Editing a Minibinder Against MAD2A

The target is the mitotic spindle assembly checkpoint protein MAD2A: MAQQLAREQGITLRGSAEIVAEFFSFGINSILYQRGIYPSETFTRVQKYGLTLLTTTDPELIKYLNNVVEQLKEWLYKCSVQKLVVVISNIESGEVLERWQFDIECDKTAKEEGVRREKSQKAIQDEIRSVIRQITATVTFLPLLEVSCSFDLLIYTDKDLVVPEKWEESGPQFITNCEEVRLRSFTTTIHKVNSMVAYKTPVND

The starting design is an 82-residue minibinder: GEERYLSPLPDADGLFKRILELMEDGETLEDFVKRIFRAQRERGASDEQIKYQIRIFKRLARYLNDEDVERLLDRVEEEIEQ

The predicted pose of the binder on its target:
């Protein structure tokens, strides 16, 4: 009894990193599905966070996202990542049309041995469910992507990290003339994720 | 600042398939890349945007072993660096 209750309420730095990386896996899949970056028939239904979500079945995209998720767990554990950005661009023009930004705060005091923070798995999952539902709702207000788009991931990290083999340095890829929508946040008590999306607006005379 | 942006290298195969759908009849990959950079210059794309596009196309050119496209990209990059 006491051990089970403590485990249900205790969050470690490693556990928090795994929860946040898992959120990004499902969040990126949701964005790619809902924005039509990949064909909808290549996604399959899964139950997660009390929702029916879509995840890719494309082997190459799975391999790409698995590489990102595994690396992200390590950086989250080290508190060495400050932002994850999904960039959606017009392939033909190179123009950035939409930019999802997830700011990540880390409580570095959790790096001390034996630290556990009190928050239930259910409470964390409820907050994540709210953010994912808001991503879905927000998509309905975004301009249609009427051109062939590609996506890229940008991760804002400490400079002293060794660049992994399948990674390279990049820039921020900000949008000129954009509108911004802030979404809800979630926290594990160790990591906090603040979400927003920016999208290109037409230039008016 | 002691932070920086890192980007995972995507699988070039998926990008190439999408580019094939956008290429016009008789257009080579080199022609397509030239067309894209011409369009970016006409729209006033920043040096940073053009450099980002160069990195994406270099991954593709290396995947395809297309030396003509690599040389084109090196020339575009040199013009920006002036």
């Amino acid at each position: 009894m006491a051990q089970q209750l403590a485990r249900e309420q205790g969050i470690t730095l490693r556990g928090s990193a795994e929860i946040v990386a898992e959120f990004f896996s499902f969040g990126i899949n949701s964005i790619l599905y809902q924005r039509g970056i990949y064909p909808s028939e290549t996604f399959t239904r899964v139950q997660k966070y009390g929702l029916t979500l879509l995840t890719t079945t494309d082997p190459e995209l799975i391999k790409y996202l698995n590489n990102v998720v595994e690396q992200l767990k390590e950086w989250l554990y080290k508190c060495s990542v400050q932002k994850l950005v999904v960039v959606i661009s017009n392939i033909e023009s190179g123009e950035v049309l939409e930019r999802w930004q997830f700011d990540i705060e880390c409580d570095k005091t959790a790096k001390e041995e034996g630290v556990r923070r009190e928050k239930s798995q259910k409470a964390i999952q409820d907050e994540i469910r709210s953010v994912i539902r808001q991503i879905t709702a927000t998509v309905t207000f975004l301009p249609l992507l009427e051109v062939s788009c590609s996506f890229d991931l940008l991760i804002y990290t400490d400079k002293d990290l060794v660049v992994p083999e399948k990674w390279e340095e990049s820039g921020p890829q900000f949008i000129t003339n954009c509108e911004e929508v802030r979404l809800r946040s979630f926290t594990t008590t160790i990591h906090k994720v603040n979400s927003m999306v920016a999208y290109k607006t037409p230039v008016n005379d | 600042g002691e932070e920086r942006y890192l980007s995972p290298l995507p699988d070039a195969d998926g990008l190439f398939k999408r580019i094939l759908e956008l290429m016009e009849d008789g257009e080579t990959l080199e022609d397509f890349v030239k067309r894209i950079f011409r369009a970016q210059r006409e729209r006033g794309a920043s040096d940073e945007q053009i450099k980002y596009q160069i990195r994406i196309f270099k991954r593709l050119a290396r995947y395809l072993n297309d030396e003509d496209v690599e040389r084109l990209l090196d020339r575009v990059e040199e013009e920006i660096e002036q």

The site centers on a groove between the target's strand around Ile155 and its segment from Lys166 to Ser170, flanked by the helix bearing Tyr64 and Trp75. The binder lays its first strand here, while its helices reach toward the target's loop around Glu92. All structures and changes in binding are computed, and none is confirmed by measurement.

The first trial combines Glu3Asp, Leu6Ser and Glu48Gln. Binder Glu3 lies against target Tyr156 and Thr157, Leu6 nestles among target Trp75, Val163 and Trp167, and Glu48 grazes target Gln173. For this variant, the predicted strength of binding shrinks greatly. No reliable placement emerges. A small polar serine would leave Leu6's hydrophobic pocket underfilled, though the other edits may contribute.

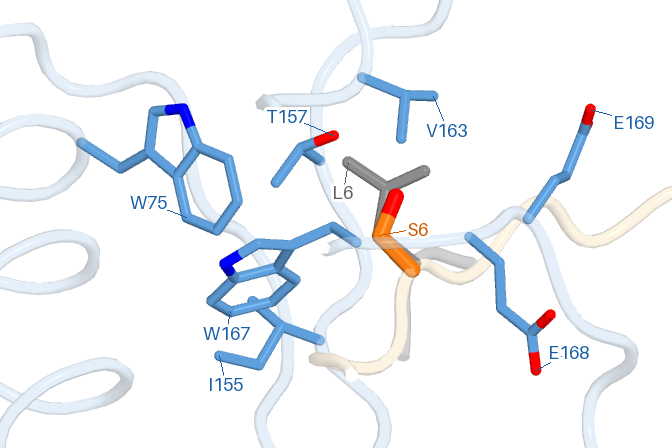
Leu6Ser near target Trp75, Val163 and Trp167, with the old side chain gray, the new one orange and target residues blue. These views use one predicted model apiece and draw its polar contacts as dashes; the text counts only contacts that most of the models share.

The second trial makes Glu2Asn, at a loop residue whose backbone hydrogen-bonds to target Lys159. The computed effect on binding is about neutral, and the starting design stays. Asn2 keeps the bond, which needs no particular side chain.

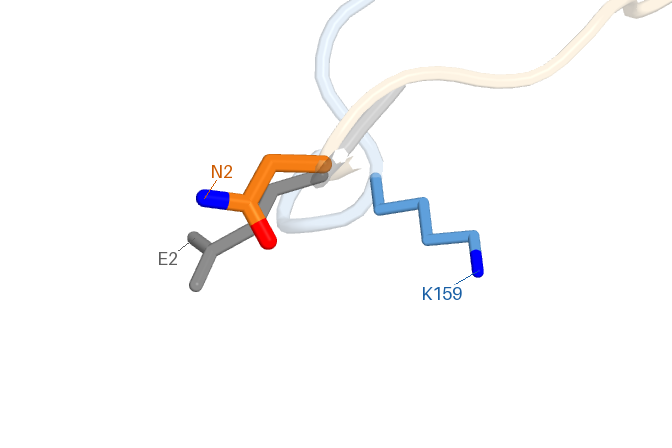
Glu2Asn beside target Lys159.

The third trial joins Glu3Asp with Ser7Lys and Arg59Lys. Besides Glu3's contact with target Tyr156, this involves Ser7's hydrogen bonds to target Asp152, Leu153 and Glu168, and Arg59's salt bridge to Glu168. Adding these edits should make binding weaker. The model cannot place the variant with confidence. Lysine may fit poorly where the short serine bonded, but no edit is isolated.

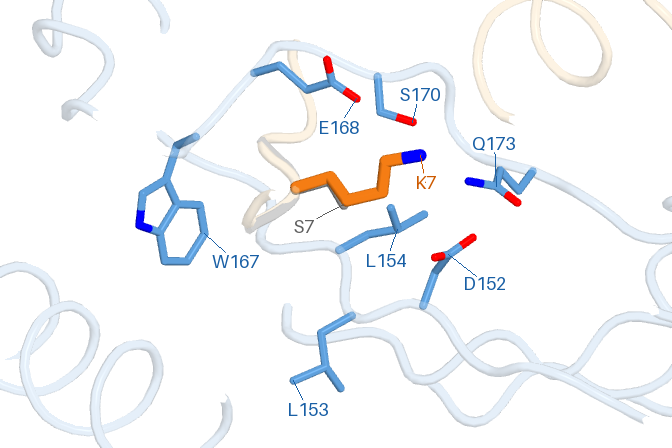
Ser7Lys near target Asp152, Leu153 and Glu168.

The fourth trial brings Leu6Tyr, Leu9Asn and Ile36Asp. Leu6 fills the target's Trp75 pocket, Leu9 rests on target Lys166 and Glu168, and Ile36 meets target Glu92. These edits are predicted to weaken binding severely. The pose is uncertain. Tyrosine may be too large for the pocket, asparagine gives up nonpolar contact, and aspartate would face a like charge.

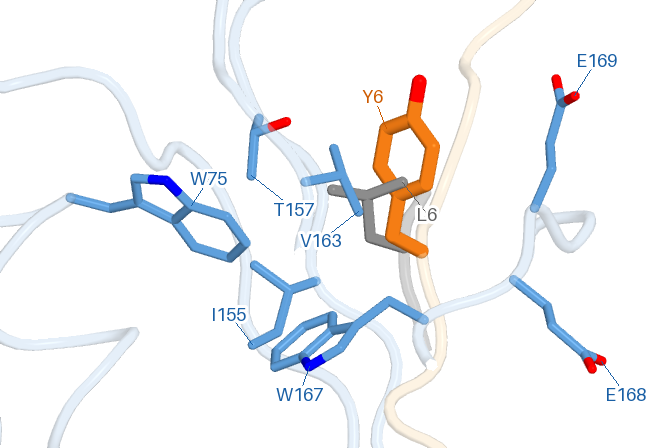
Leu6Tyr among target Trp75, Val163 and Trp167.

The fifth trial examines Arg4Trp, Ser7Tyr and Pro8Ile. Arg4 bonds to target Thr157, Lys159, Leu161 and Glu169, Ser7 to target Asp152, Leu153 and Glu168, and Pro8 sits against target Tyr64, Val68 and Trp167. Modelled binding is essentially unaffected, and the edits are not kept. The pose shifts, however. Trp4 touches target Tyr156, Tyr7 assumes Leu6's backbone bond to target Ile155, and Ile8 takes Ser7's to Glu168. The strand appears to slide by one residue, trading old contacts for comparable ones.

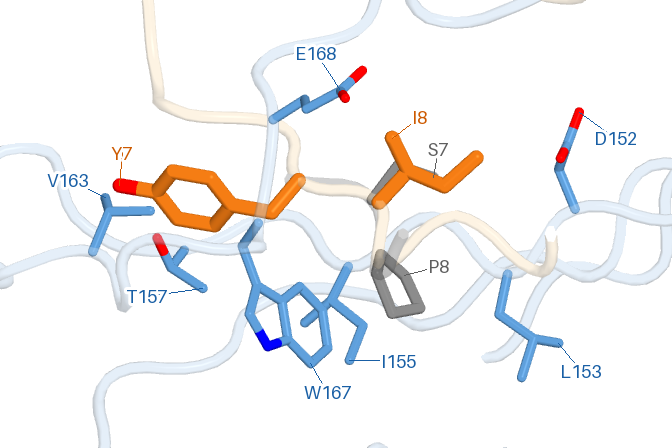
Ser7Tyr and Pro8Ile near target Ile155, Trp167 and Glu168.

The sixth trial makes Arg43Leu, in the binder's second helix, where the arginine only brushes target Ser93. For this variant, the expected strength of binding falls. No dependable pose is found. So slight a contact does not explain the result, although losing a positive charge near the target's acidic loop might matter.

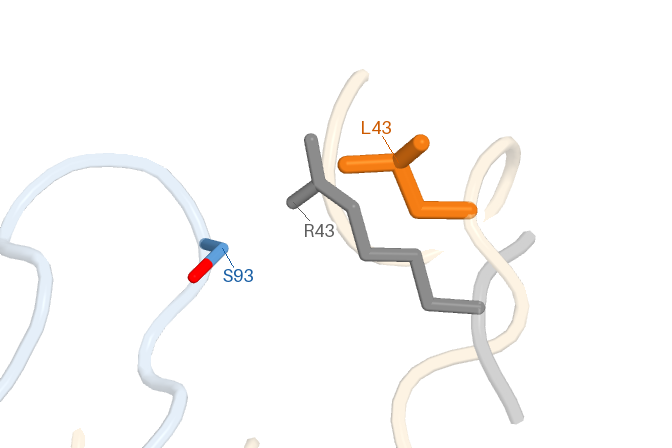
Arg43Leu beside target Ser93.

The seventh trial alters the third helix with Glu48Tyr, Gln53Asn and Arg59His. Glu48 skims target Gly171 and Gln173, Gln53 skims target Ile91 and Gly94, and Arg59 pairs with target Glu168. The predicted effect on binding is detrimental. The binder's position is unresolved. Histidine, shorter and mostly uncharged, would probably lose the salt bridge, one possible cause.

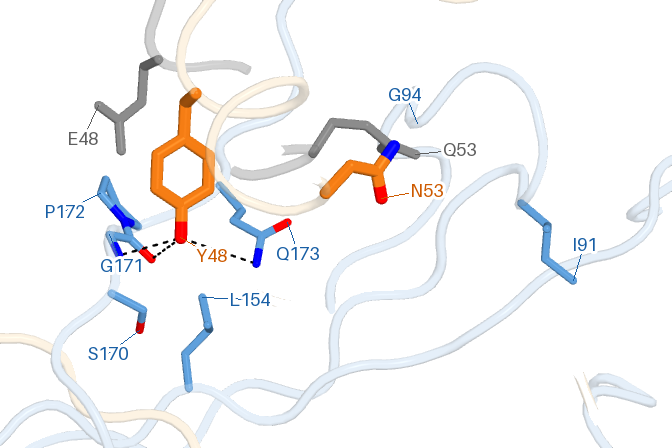
Glu48Tyr and Gln53Asn near target Ile91, Gly94, Gly171 and Gln173.

The eighth trial combines Arg4His, Tyr5Leu and Leu9Val. Arg4 bonds to the target's backbone around Lys159, Tyr5 covers target Leu154, Tyr156 and Pro172, and Leu9 lies on target Lys166. Together these edits should loosen binding. No trustworthy complex results. Each replacement is smaller, so the strand may lose contact at several points.

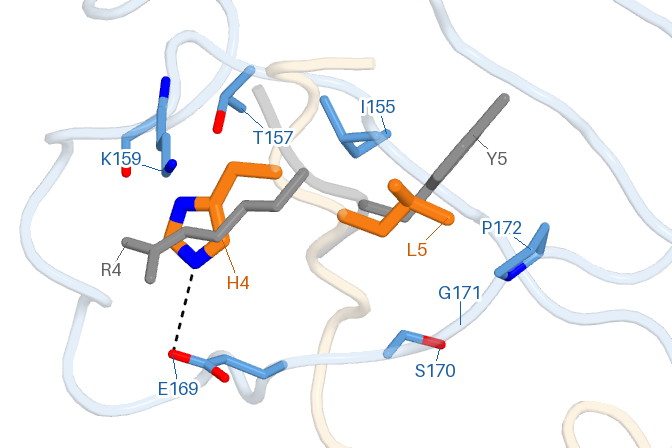
Tyr5Leu and Arg4His near target Thr157, Lys159, Glu169 and Pro172.

The ninth trial pairs Glu3Pro with Leu9Ile. Glu3 touches target Tyr156 but lies near the negative Asp158, while Leu9 contacts target Lys166 and Glu168. The pair is predicted to strengthen binding greatly, and this becomes the best design so far. Pro3 keeps the Tyr156 contact without the like charge and may stiffen the strand. Ile9, whose branched shape suits an extended backbone, adds contact with target Trp167. Either or both could be responsible.

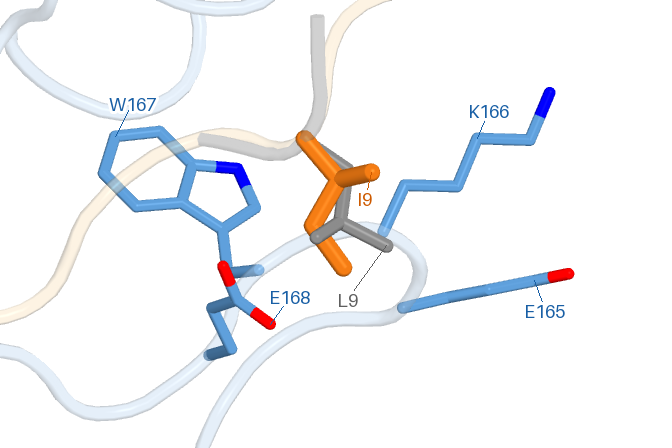
Leu9Ile beside target Lys166, Trp167 and Glu168.

The tenth trial examines Glu2Arg, Ala12Glu and Leu15Tyr. In this design Glu2 just reaches target Lys159, Ala12 has no lasting partner, and Leu15 grazes target Ser150. Modelled binding is enhanced, and all three edits are carried forward. Arg2 makes a backbone bond to Lys159. Glu12 hydrogen-bonds to target Tyr38 and lies against Glu60 and Leu61, despite the nearby negative Asp58, while Tyr15 lightly meets target Tyr38 and Phe151. The longer side chains plausibly extend the interface.

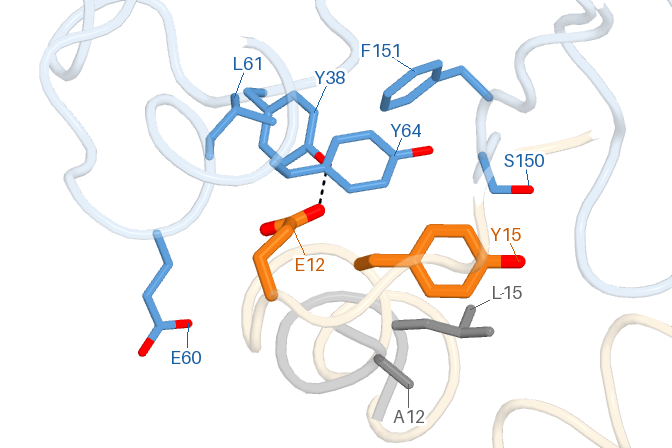
Ala12Glu and Leu15Tyr near target Tyr38, Glu60 and Phe151, with the old binder laid onto the new pose.

The eleventh trial makes Tyr52Asn, where the tyrosine leans on target Gln173 from the binder's third helix. For this variant, the predicted strength of binding grows, and the edit is kept. Asn52 hydrogen-bonds to target Ser89 and the backbone of Gly94. As the only edit, it earns the credit, probably because a compact amide reaches polar partners that the bulky ring did not.

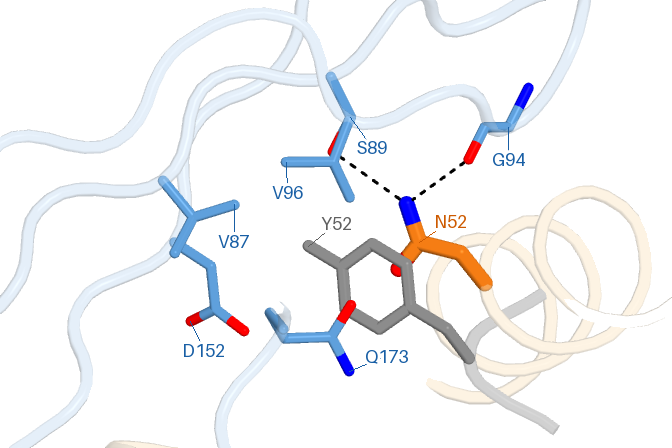
Tyr52Asn near target Ser89, Gly94 and Gln173.

The twelfth trial pairs Leu6Lys with Tyr15Lys. Leu6 occupies the Trp75 pocket, and Tyr15 now lies against target Tyr64 and Phe151. The computed effect on binding is strongly detrimental. The pose shifts, with Lys6 moving to target Tyr64 and Val68, and binder Arg4 losing its bonds to target Thr157 and Leu161. Lys15 forms a salt bridge with target Asp152, apparently poor compensation. The likely difficulty is that a hydrophobic pocket disfavors a charge.

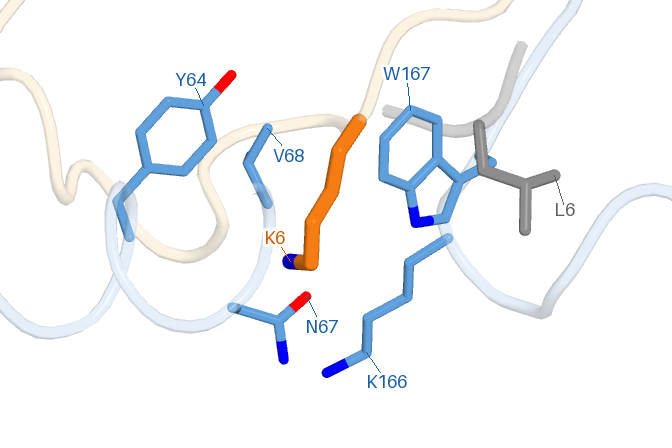
Leu6Lys near target Tyr64, Val68 and Trp167, with the old binder laid onto the new pose.

The thirteenth trial combines Glu12Pro and Gln40Glu. Glu12 rests on target Glu60 and Tyr64, and Gln40 hydrogen-bonds to the backbone of target Ser93. Adding these edits should make binding much weaker. The variant has no clear placement. Proline may distort the binder's loop, and glutamate both loses the amide's hydrogen-bond donor and brings negative charge near target Glu92.

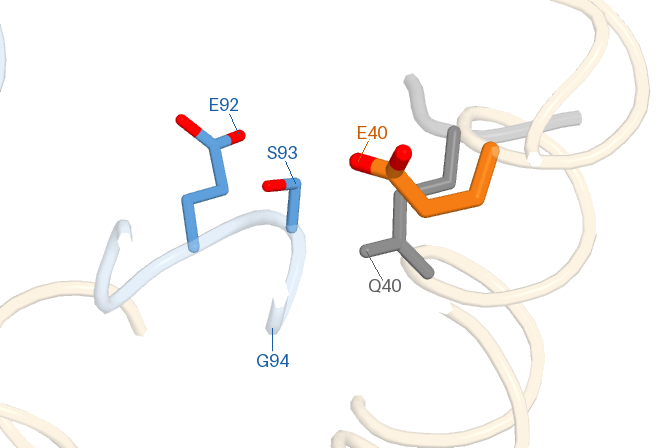
Gln40Glu beside target Glu92, Ser93 and Gly94.

The fourteenth trial makes Ile9Met, Glu12Gln and Ile19Leu. Ile9 contacts target Lys166, Trp167 and Glu168, Glu12 contacts target Glu60 and Tyr64, and Ile19 touches target Ile91. These edits are predicted to weaken binding sharply. Yet each new residue keeps its predecessor's partners. Elsewhere, binder Ser7 loses its bond to target Asp152 and binder Asp11 its salt bridge to target Lys166, but the contacts do not clearly account for so large a change.

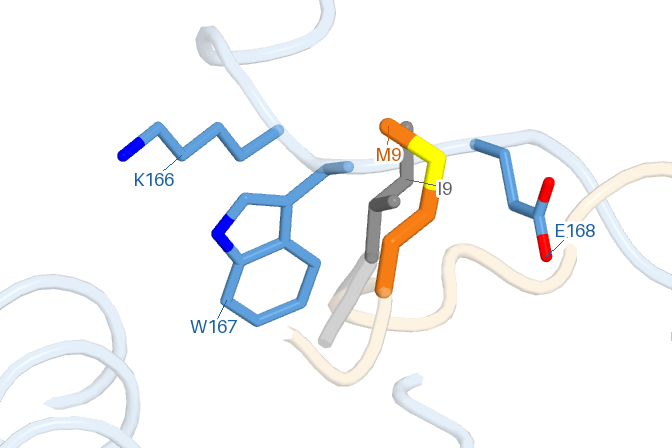
Ile9Met beside target Lys166, Trp167 and Glu168.

The fifteenth trial examines Gly1Glu, Leu22Arg and Arg55Leu. Gly1 brushes target Lys159, Leu22 sits against target Ile91 and Ser148, and Arg55 forms a salt bridge with target Asp152 and a hydrogen bond with Ser170. Modelled binding is greatly diminished. No credible pose remains. Leucine can make neither of Arg55's bonds, and arginine at position 22 would put a charge against a nonpolar partner, so either could contribute.

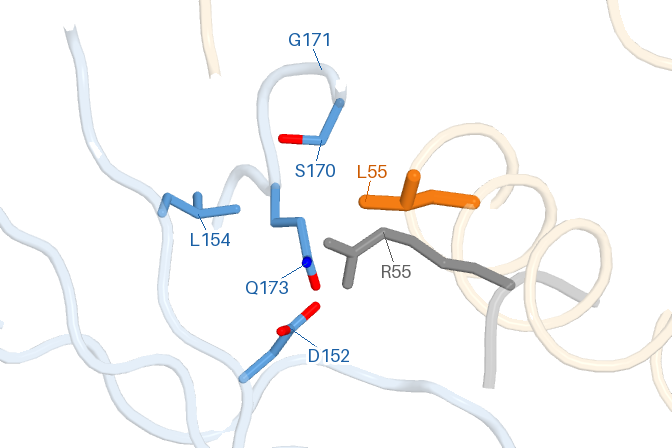
Arg55Leu near target Asp152, Ser170 and Gln173.

The sixteenth trial brings Gly1Ser, Pro8Leu and Arg18Pro. Gly1 is at the fringe by target Lys159, Pro8 lies among target Tyr64, Val68, Leu153 and Trp167, and Arg18 bonds to the backbone of target Ile37 and touches Tyr38. For this variant, the expected strength of binding grows, making it the best design so far. Ser1 meets target Asp160, and Pro18 retains Tyr38. Leu8 gives up Leu153 but adds target Asn67 and Lys166, and its backbone hydrogen-bonds to Tyr64. Leucine may cover this largely hydrophobic patch better, though its share is not isolated. Binder Ser7 and Asp11 lose the same bonds as in the fourteenth trial, so those bonds seem dispensable.

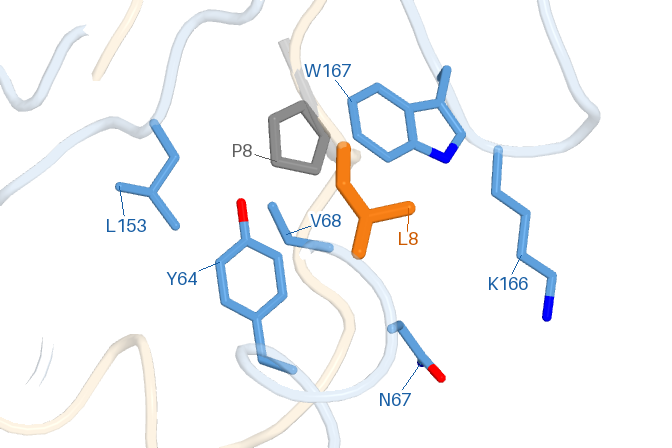
Pro8Leu among target Tyr64, Asn67, Val68 and Trp167.

The seventeenth trial pairs Ser7Phe with Ile36Lys. Ser7 hydrogen-bonds to the backbones of target Leu153 and Glu168, and Ile36 touches target Glu92. The predicted effect on binding is highly unfavorable. The pose is indeterminate, although lysine might seem to suit Glu92. A ring may not fit at position 7 in this alignment of the strand; the earlier tyrosine was tolerated with a shifted pose.

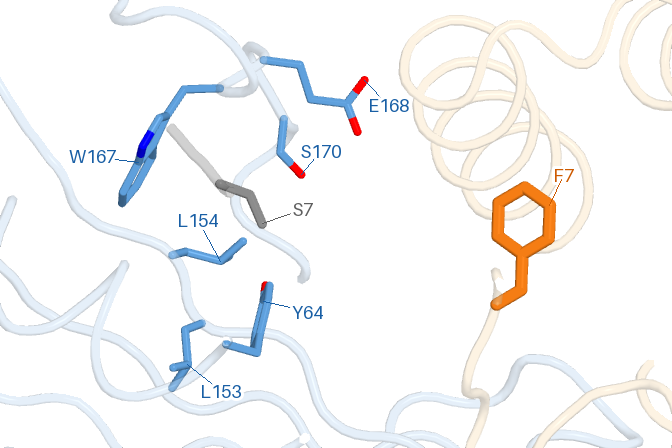
Ser7Phe near target Leu153, Trp167 and Glu168, with the variant laid onto the earlier design's pose.

The eighteenth trial combines Pro3Leu, Glu12Asp and Phe57Val. Pro3 rests on target Gln82 and Tyr156, Glu12 on target Glu60 and Lys63, and Phe57 scarcely reaches target Ile91. These edits should make binding far weaker. The model finds no convincing arrangement. Losing proline's rigidity, shortening residue 12 or disturbing the binder's own packing at residue 57 could each be involved.

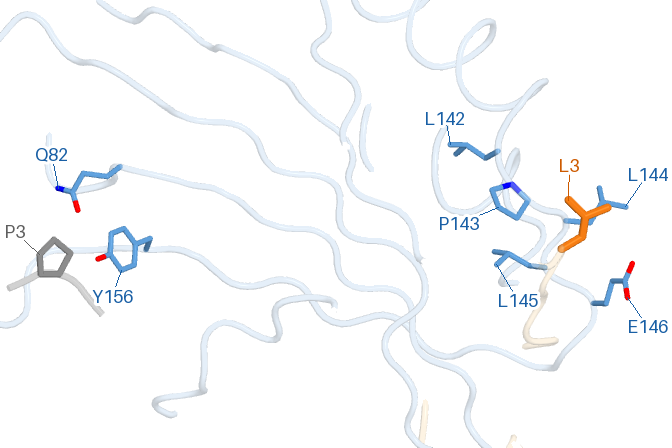
Pro3Leu near target Gln82 and Tyr156, with the variant laid onto the earlier design's pose.

The best design overall comes from the sixteenth trial and carries Gly1Ser, Glu2Arg, Glu3Pro, Pro8Leu, Leu9Ile, Ala12Glu, Leu15Tyr, Arg18Pro and Tyr52Asn. It has a confidently modelled interface and is predicted to bind far better than the starting design.

Its sequence is: SRPRYLSLIPDEDGYFKPILELMEDGETLEDFVKRIFRAQRERGASDEQIKNQIRIFKRLARYLNDEDVERLLDRVEEEIEQ

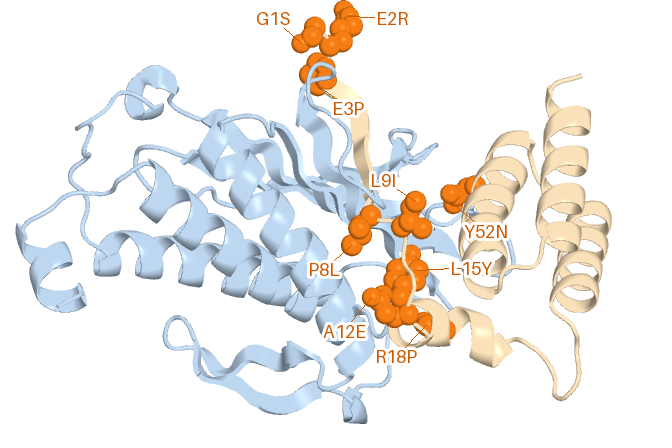
The whole final complex, with the target pale blue, the binder pale orange and side chains that differ from the start as orange spheres.

The predictions favor a binder whose first strand pairs with the target's backbone on both sides of the groove. Along it they favor proline at position 3 against target Tyr156, arginine at 4 bonding near Lys159, an aromatic ring at 5 over Leu154 and Pro172, leucine at 6 in the Trp75 pocket, a small serine at 7, and branched hydrophobic residues at 8 and 9 around Tyr64 and Trp167. Beyond the strand, they favor Glu12 and Tyr15 near the target's Tyr64 helix, nonpolar residues facing target Ile91, amides at 40 and 52 for the target's Ser89 to Gly94 stretch, and arginines at 55 and 59 opposite target Asp152 and Glu168.

They disfavor polar, charged or oversized residues at position 6, bulk at 7, acids facing the target's Asp158 or Glu92, and removal of the arginines at 43, 55 and 59. Most of these preferences are inferred from edits made together; only the predicted gain from Tyr52Asn and loss from Arg43Leu trace to a single edit.